Antibody variants against an IDEAL domain-containing protein

Target, an IDEAL domain-containing protein: MHPEVDDFIEVTSEAHPQNGLIGRVVAASLNKVTVNLYGSEVILSESLIRVRAKLGTRAHALLNLKSMMWDMDSLDDIGLYVLMDIALWMRDYDWCKEIYQRMVKAG

Starting Fv, with heavy (HC) and light (LC) chains each numbered sequentially: VH: EVQLLESGGGLVQPGGSLRLSCAASGFTLSKREISWVRQAPGKGLEWVSSIQGPRGNTYYADSVKGRFTISRDNSKNTLYLQMNSLRAEDTAVYYCARNAAGMFTSSRGMDVWGQGTTVTVSS VL: QAVLTQPASLSASPGASASLTCTLRSGLDVGDFSIYWYQQKPGSPPQYLLRYISDSSKQQGSGVPSRFSGSKDASANAGILLISGLQSEDEADYYCMIKHDNKKVFGGGTKLTVL

Folding the sequences together gives this model.
């Protein structure tokens, strides 16, 4: 599946230092993409990524909603569960630990 | 309101050390990429270092790599720049700046800047 | 060899337009990079203006007037900041920036004078 602007992609190369991260496509050209990975812009070959969610799909809308909630400093229990679901889906277990610590503090 | 406030600048001799602080308010510092950017007197902007959000990955300009260390204390919502082996060319106003981009947002620039803190390296 | 090159100065009349260029060095293709633009007035920190990579992927900074816009000249390998309807308060230093290899690189800056 060819990545297009605003699609979500996942880095899939085990040798790549950012393997497993999800990013948003900023630009796509013939065989490479420019992606935003947690504020960094990186150029990746299409062979190192896969499309995780196409613009216009329910998966994309869910990730976009979870992204919008990212900036909230005060999240209720529902918001923290939503963030945990994203972190688990991304297999970002260090982030899962951070979210869990916030859940424990919120009681 | 969202604010960044630098401190810790001063006069220091070549070879010396200095630690800059950047206190963040109105947002969670660990959720954003934060950068140090410097400007020598009468000169342009030069990026120095960045630390990424939750994972804390750090990046440095070649001119400072091995001498400067960026870090943060999430409990104090504060960013630091430890500067060692200082040289005359490190003389500049040092700004901290927040990248507007969140985890999954489109790429954005640095939307919030502090007023800067001045470092002078002179004998 | 500088990664980004900007002319040192540019002058334009009030009400006119100014076109500020940011040329990437050979070996980098301007089509691959977001071009970020910042304005700096004397004694103040820089202010973020906008990002441009293509018409389908661009972003205006908060509160930045629509008379500021970005584009690219592929034949010159350059990003462009267009300021239309110039006002006296547009007199400032303007910096372009790219993100490259997880680093940020600024151009040398252009001093815009509004006469």
């Amino acid at each position: 599946m060819h990545p297009e602007v605003d699609d979500f992609i996942e880095v899939t190369s085990e040798a790549h230092p950012q393997n497993g991260l999800i990013g948003r496509v900023v630009a796509a050209s013939l065989n490479k993409v420019t992606v935003n990975l947690y504020g960094s812009e990186v150029i990746l070959s299409e062979s190192l990524i896969r499309v995780r969610a196409k613009l216009g799909t329910r998966a994309h809308a869910l990730l976009n909603l979870k992204s919008m909630m990212w900036d909230m400093d005060s999240l209720d229990d529902i918001g923290l569960y939503v963030l945990m679901d994203i972190a688990l889906w991304m297999r970002d277990y260090d982030w899962c630990k951070e979210i869990y610590q916030r859940m424990v503090k919120a009681g | 309101e969202v604010q960044l406030l630098e401190s810790g600048g001063g006069l220091v001799q070549p070879g010396g050390s200095l630690r800059l602080s950047c206190a963040a308010s109105g947002f969670t510092l660990s959720k954003r990429e934060i950068s140090w950017v410097r400007q020598a007197p009468g000169k342009g902007l030069e990026w120095v270092s960045s630390i990424q959000g939750p994972r804390g990955n750090t990046y440095y300009a070649d001119s400072v790599k091995g001498r400067f260390t960026i870090s943060r204390d999430n409990s104090k919502n504060t960013l630091y720049l430890q500067m060692n082996s200082l040289r005359a060319e490190d003389t500049a106003v040092y700004y901290c700046a927040r990248n507007a981009a969140g985890m999954f947002t489109s790429s954005r620039g640095m939307d919030v800047w502090g007023q800067g803190t001045t470092v002078t390296v002179s004998s | 060899q500088a990664v980004l090159t900007q002319p040192a100065s540019l002058s334009a009349s009030p009400g006119a337009s100014a076109s500020l260029t940011c040329t990437l060095r050979s070996g980098l293709d301007v089509g691959d990079f977001s071009i970020y633009w910042y304005q700096q007035k004397p004694g103040s920190p820089p202010q973020y203006l906008l990002r441009y990579i293509s018409d389908s992927s661009k972003q205006q900074g908060s509160g930045v007037p629509s008379r500021f816009s970005g584009s690219k000249d592929a034949s010159a390998n350059a990003g462009i900041l267009l300021i239309s309807g110039l006002q006296s308060e547009d007199e400032a230093d303007y910096y372009c920036m790219i993100k490259h290899d997880n680093k940020k690189v600024f151009g040398g800056g252009t001093k815009l004078t509004v006469l």

All structures and outcomes here are computed predictions, unconfirmed by experiment.

1. What does HC Gly53Pro, in CDR-H2, do to the starting design? Result: Predicted affinity increases sharply, and the swap is carried forward. Glycine has no stable partner, whereas proline rests against target Tyr38. Nearby, HC Pro54 gains contact with target Leu21, and HC Arg55 hydrogen-bonds to the backbone of target Pro17. Proline probably helps by adding nonpolar surface and stiffening the loop.

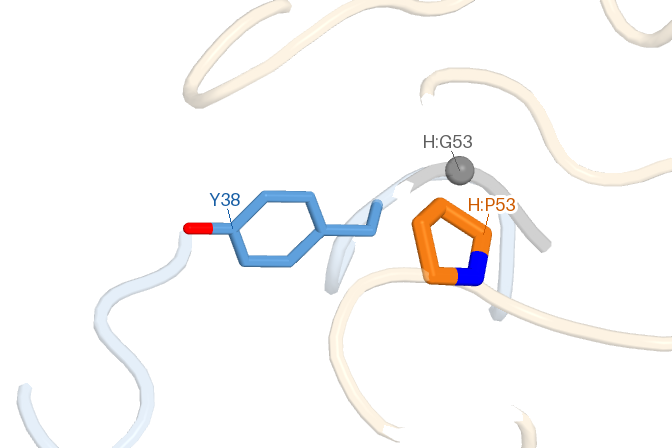
HC Gly53Pro beside target Tyr38, with the old residue gray, the new one orange and the target blue. Throughout, dashed lines are the polar contacts of just the one model drawn; the text counts only contacts that most of the models share.

2. How does HC Ala101Gly + LC Lys99Trp compare with the best design so far? Result: Predicted binding is essentially unchanged, and neither swap is kept. HC position 101 only grazes the target either way. In CDR-L3, lysine bonds to the backbone of target Gly39 and lies against Glu41, while tryptophan finds no steady partner. The pose shifts, and new CDR-H3 backbone bonds may offset the losses.

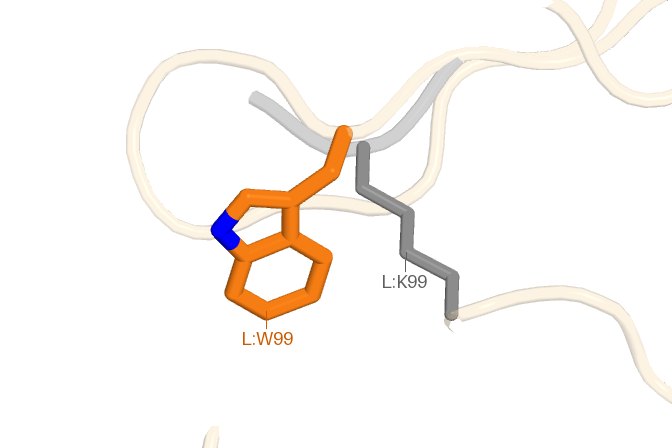
LC Lys99Trp, with the old binder overlaid on the new pose and no target residue near enough to draw.

3. What follows from HC Met103Pro + LC Ile53Leu? Result: Computed binding goes down steeply, so both are dropped. Proline in CDR-H3 still meets target Tyr38 and Trp70 but loses Lys66 and a backbone hydrogen bond to Ser67, plausibly because it lacks an amide hydrogen. Leucine in CDR-L2 largely lets go of target Val26 and Ala27. Either swap could be responsible.

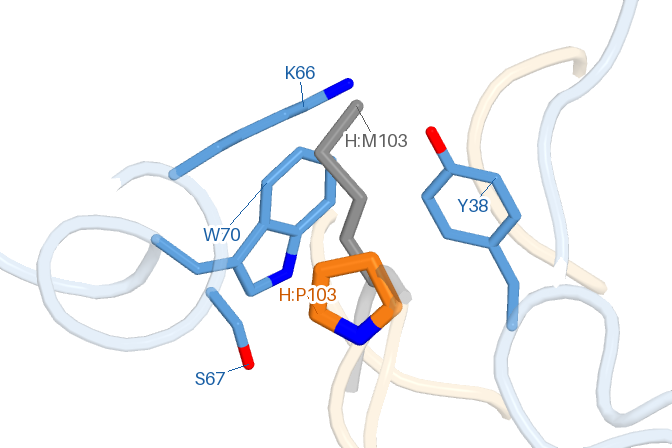
HC Met103Pro with target Tyr38, Lys66, Ser67 and Trp70.

4. How does HC Pro54Met + LC Lys99Asn fare? Result: Predicted affinity stays about level, and the pair is set aside. Methionine keeps target Tyr38 and trades Leu21 for Trp70. Asparagine hydrogen-bonds to target Glu41 in place of lysine's bond to Gly39. These look like roughly even exchanges.

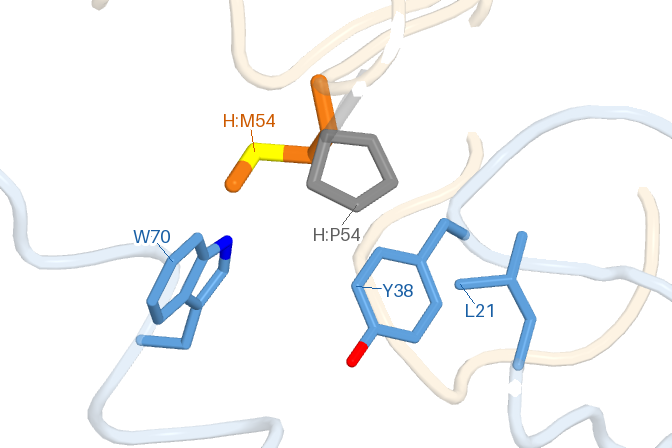
HC Pro54Met among target Leu21, Tyr38 and Trp70.

5. What happens with HC Asn99Gln + HC Ser107His + LC Tyr36Lys? Result: The variant is predicted to bind much more weakly and is discarded. Glutamine preserves the bond to target Gly39. Histidine spreads across target Gly39 to Glu41 but loses serine's hydrogen bond to Glu41. Lysine replaces tyrosine's hydrogen bond to that glutamate with a salt bridge, while the bridge from HC Arg32 to target Asp71 disappears. Crowding near target Glu41 is possible, though no swap is tested alone.

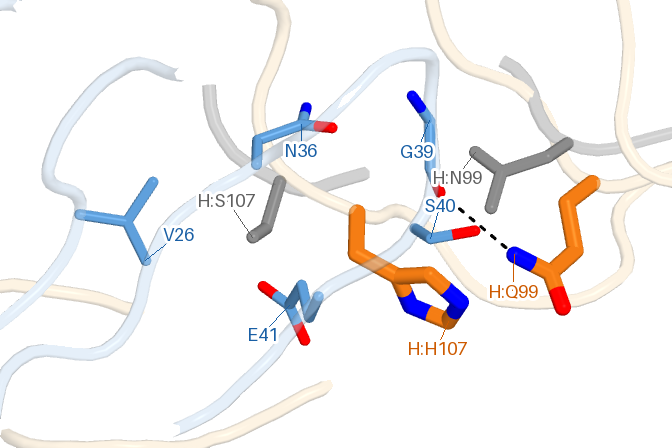
HC Ser107His + HC Asn99Gln with target Asn36, Gly39, Ser40 and Glu41.

6. What is the effect of HC Asn57Leu + HC Ser106Thr + LC Lys99Trp? Result: Predicted binding is improved, and all three are carried forward. Leucine in CDR-H2 settles on target Pro17, a nonpolar ring that asparagine only brushes. HC position 106 remains peripheral. Tryptophan gives up lysine's bond to target Gly39 but, unlike in round 2, lies against Ser40 and Glu41. Added packing may explain the gain, which belongs to the swaps jointly.

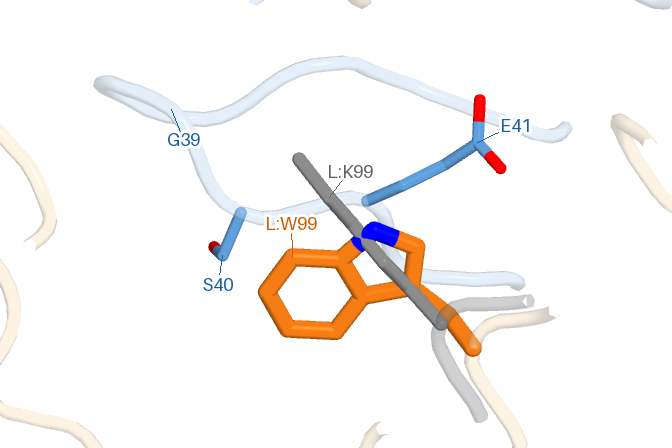
LC Lys99Trp beside target Gly39, Ser40 and Glu41.

7. Where does HC Glu33Val + HC Thr105Ser lead? Result: Computed binding goes up, making this the best design so far. Valine in CDR-H1 sits against target Gly39 as glutamate does, perhaps sparing the cost of burying a charge. Serine loses threonine's backbone bond to target Asn36, but HC Ser107 picks up a hydrogen bond there. The two contributions cannot be separated.

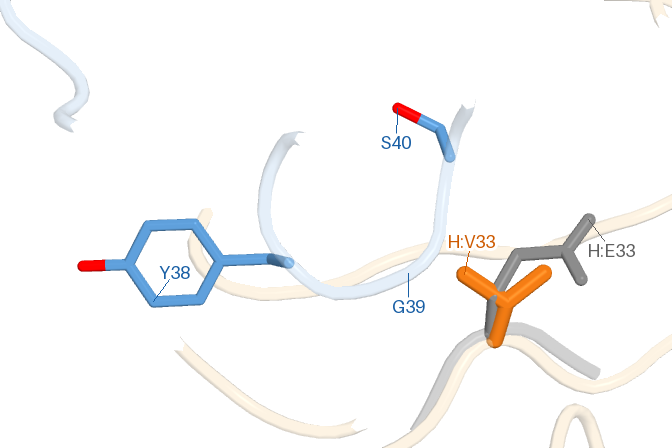
HC Glu33Val near target Tyr38, Gly39 and Ser40.

8. What does HC Phe27Asn + HC Lys31Met do in CDR-H1? Result: Predicted affinity hardly moves, and neither is retained. Asparagine makes closer contact with target Asp73. Methionine meets target Tyr38, Trp70 and Glu98 and removes a positive charge near Arg102, but forfeits lysine's hydrogen bond to the Trp70 backbone. Reduced repulsion and lost bonding may cancel.

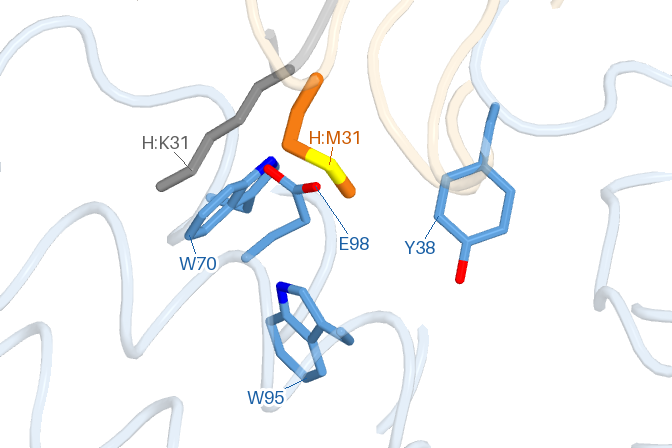
HC Lys31Met with target Tyr38, Trp70, Trp95 and Glu98, the old binder overlaid on the new pose.

9. How does the design respond to HC Gln52Asn + HC Ser105Trp? Result: Predicted binding is reduced, so both are dropped. HC position 52 stays marginal. Tryptophan, far larger than serine, reaches a patch that includes target Phe8, Ile22 and Leu63. Its neighbor HC Phe104 loses target Phe8, Ile22 and a backbone bond to Arg24, suggesting that the two rings compete for one site.

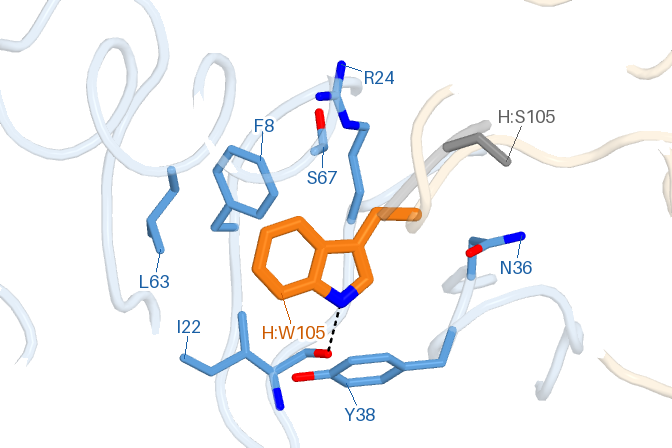
HC Ser105Trp among target Phe8, Ile22, Arg24 and Leu63.

10. What comes of HC Thr28Gly + HC Val33Tyr + LC Arg51Tyr? Result: Predicted affinity decreases, and the set is discarded. Glycine loses threonine's hydrogen bonds to target Asp73. HC Tyr33 extends from target Gly39 to Ser40, while the LC framework swap removes a faint contact with target Val26. The missing CDR-H1 bonds are a plausible but unisolated cause.

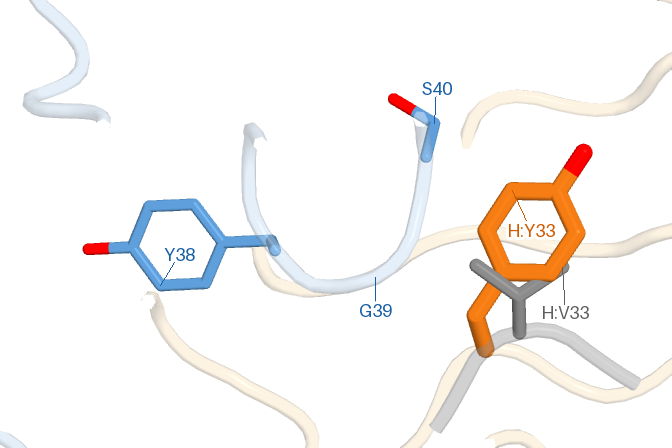
HC Val33Tyr beside target Tyr38, Gly39 and Ser40.

11. How does HC Thr28Arg + HC Phe104Ile compare? Result: Computed binding holds about steady, and the pair is not kept. Isoleucine covers phenylalanine's largely hydrophobic patch and retains the backbone bond to target Arg24, so a ring seems unnecessary. Arginine also loses the bonds to target Asp73, which cautions against blaming round 10 on that loss alone.

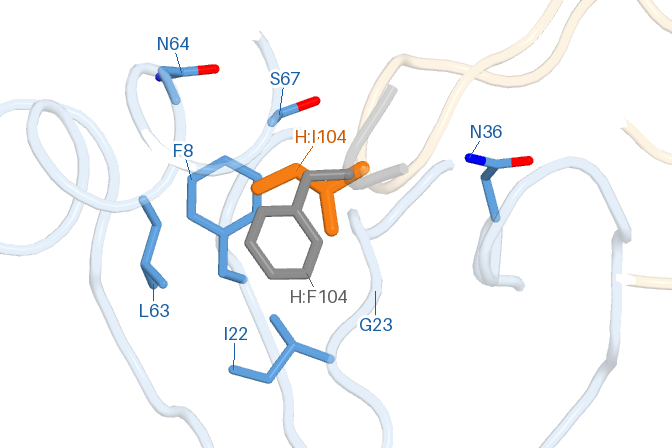
HC Phe104Ile with target Phe8, Ile22, Leu63 and Ser67.

12. What does HC Ala101Gly do by itself? Result: Predicted binding is about the same, and alanine stays. Both residues merely skim the target around Gly39, so the methyl group appears to contribute little. Packing is lost elsewhere, including between HC Pro53 and target Tyr38, without evident cost.

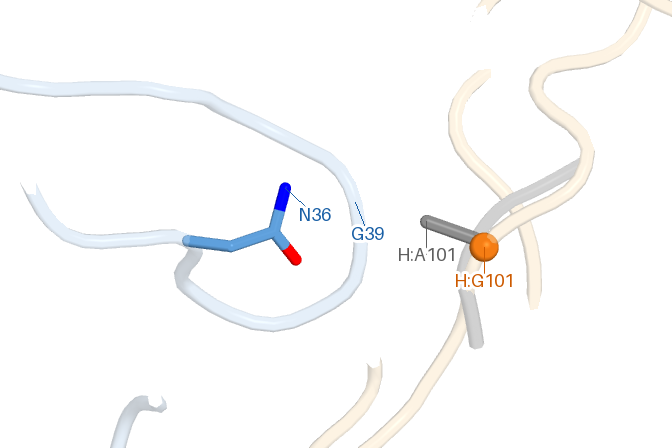
HC Ala101Gly near target Asn36 and Gly39.

13. What follows from HC Leu57Glu + HC Phe104Tyr + LC Phe33Tyr? Result: There is little change in predicted affinity, and none is adopted. Each tyrosine preserves its phenylalanine's contacts, HC Tyr104 around target Phe8 and LC Tyr33 on target Ile43, so the added hydroxyls seem tolerated. Glutamate largely loses target Pro17 and Gln18, suggesting that leucine's packing there is not essential.

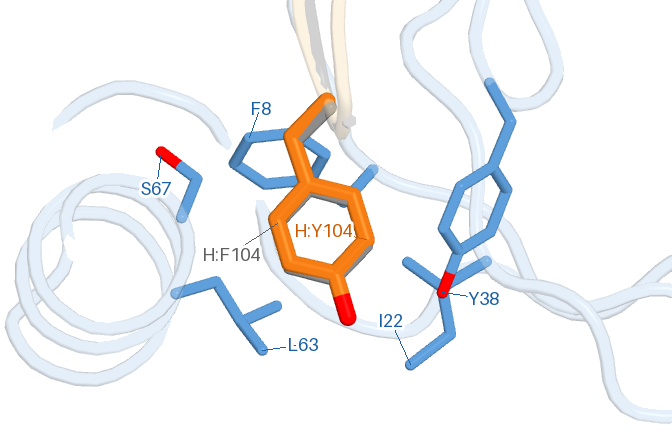
HC Phe104Tyr among target Phe8, Ile22, Leu63 and Ser67.

14. What is the effect of LC Ser57Phe in CDR-L2? Result: The design is predicted to bind more weakly, so serine stays. Serine hydrogen-bonds to the backbone of target Val26. Phenylalanine instead leans on target Val5, Asp6 and Val26, and LC Ile53 loses target Thr34. The added bulk apparently fails to repay the lost polar bond and disturbed packing.

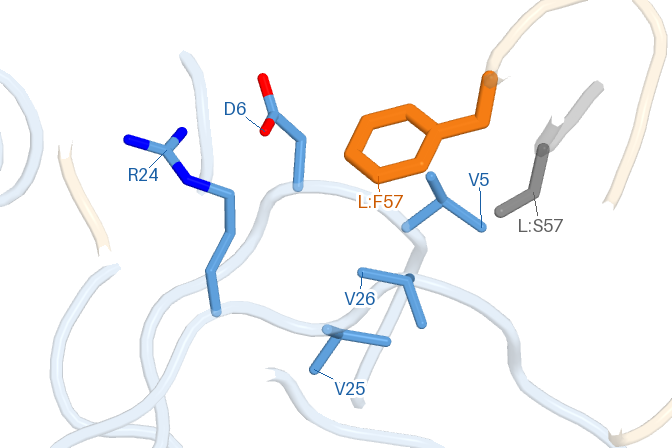
LC Ser57Phe beside target Val5, Asp6 and Val26.

15. How does HC Arg55Gln + LC Phe33Tyr + LC Ile53Asn fare? Result: Computed binding is roughly unchanged, and the swaps are set aside. Glutamine keeps the bond to target Pro17 but loses Gln18, Asn19 and Leu21. Tyrosine still meets target Ile43, while asparagine gives up isoleucine's packing against target Val26, Ala27 and Thr34. The contacts do not explain why these losses cost so little.

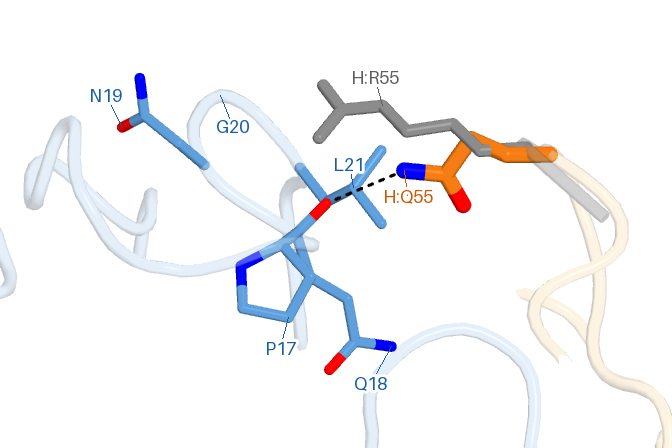
HC Arg55Gln along target Pro17 to Leu21.

16. What happens with LC Asp32Leu in CDR-L1? Result: Predicted affinity remains similar, and aspartate stays. Leucine loses the salt bridge to target Lys32 but still lies against it and keeps the backbone bond to target Thr34. The charge pairing therefore seems dispensable.

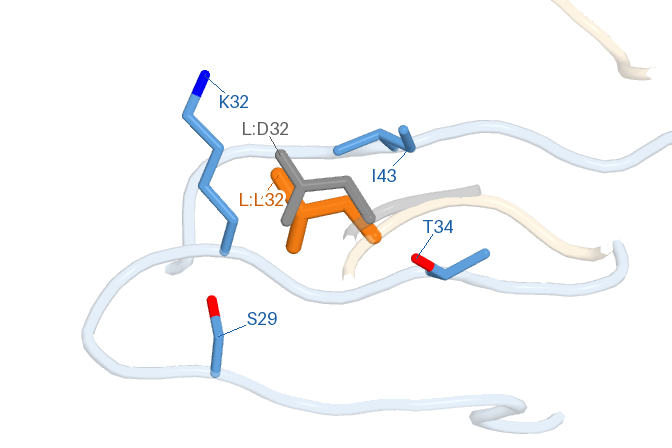
LC Asp32Leu with target Ser29, Lys32, Thr34 and Ile43.

The best design overall comes from round 7 and carries HC Glu33Val + HC Gly53Pro + HC Asn57Leu + HC Thr105Ser + HC Ser106Thr + LC Lys99Trp. It is predicted to bind far more tightly than the start, with a confidently modelled interface.

Final design: VH: EVQLLESGGGLVQPGGSLRLSCAASGFTLSKRVISWVRQAPGKGLEWVSSIQPPRGLTYYADSVKGRFTISRDNSKNTLYLQMNSLRAEDTAVYYCARNAAGMFSTSRGMDVWGQGTTVTVSS VL: QAVLTQPASLSASPGASASLTCTLRSGLDVGDFSIYWYQQKPGSPPQYLLRYISDSSKQQGSGVPSRFSGSKDASANAGILLISGLQSEDEADYYCMIWHDNKKVFGGGTKLTVL

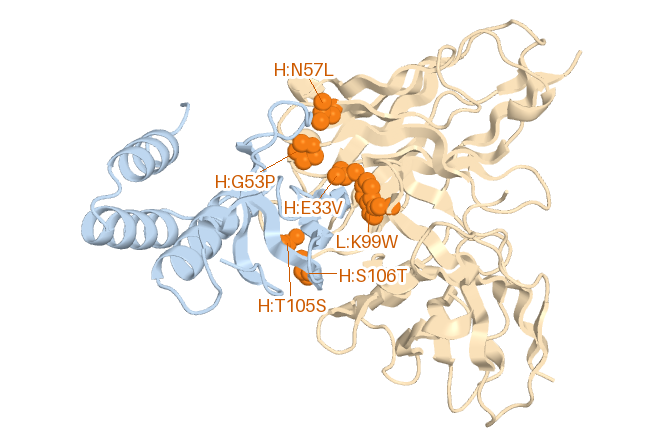
The final complex, target pale blue and binder pale orange, with side chains that differ from the start as orange spheres.

Against this target, the predictions most clearly favor proline at HC 53, beside target Tyr38. They place HC Met103 against target Tyr38 and Trp70, and a sizeable hydrophobic residue at HC 104 against target Phe8, Ile22 and Leu63, where phenylalanine, isoleucine and tyrosine all appear acceptable. They favor a small hydrogen-bonding side chain at LC 57, facing target Val26, and less certainly at HC 107, facing target Glu41. HC Val33, HC Leu57 and LC Trp99 are supported only as parts of combinations.

The predictions argue against phenylalanine at LC 57. With less certainty, because other swaps accompany them, they also disfavor proline at HC 103, tryptophan at HC 105, and bulky rings at HC 33 or HC 107, beside target Gly39 and Ser40. Extra contact seems of little use here when it displaces an existing hydrogen bond or a well-seated neighbor.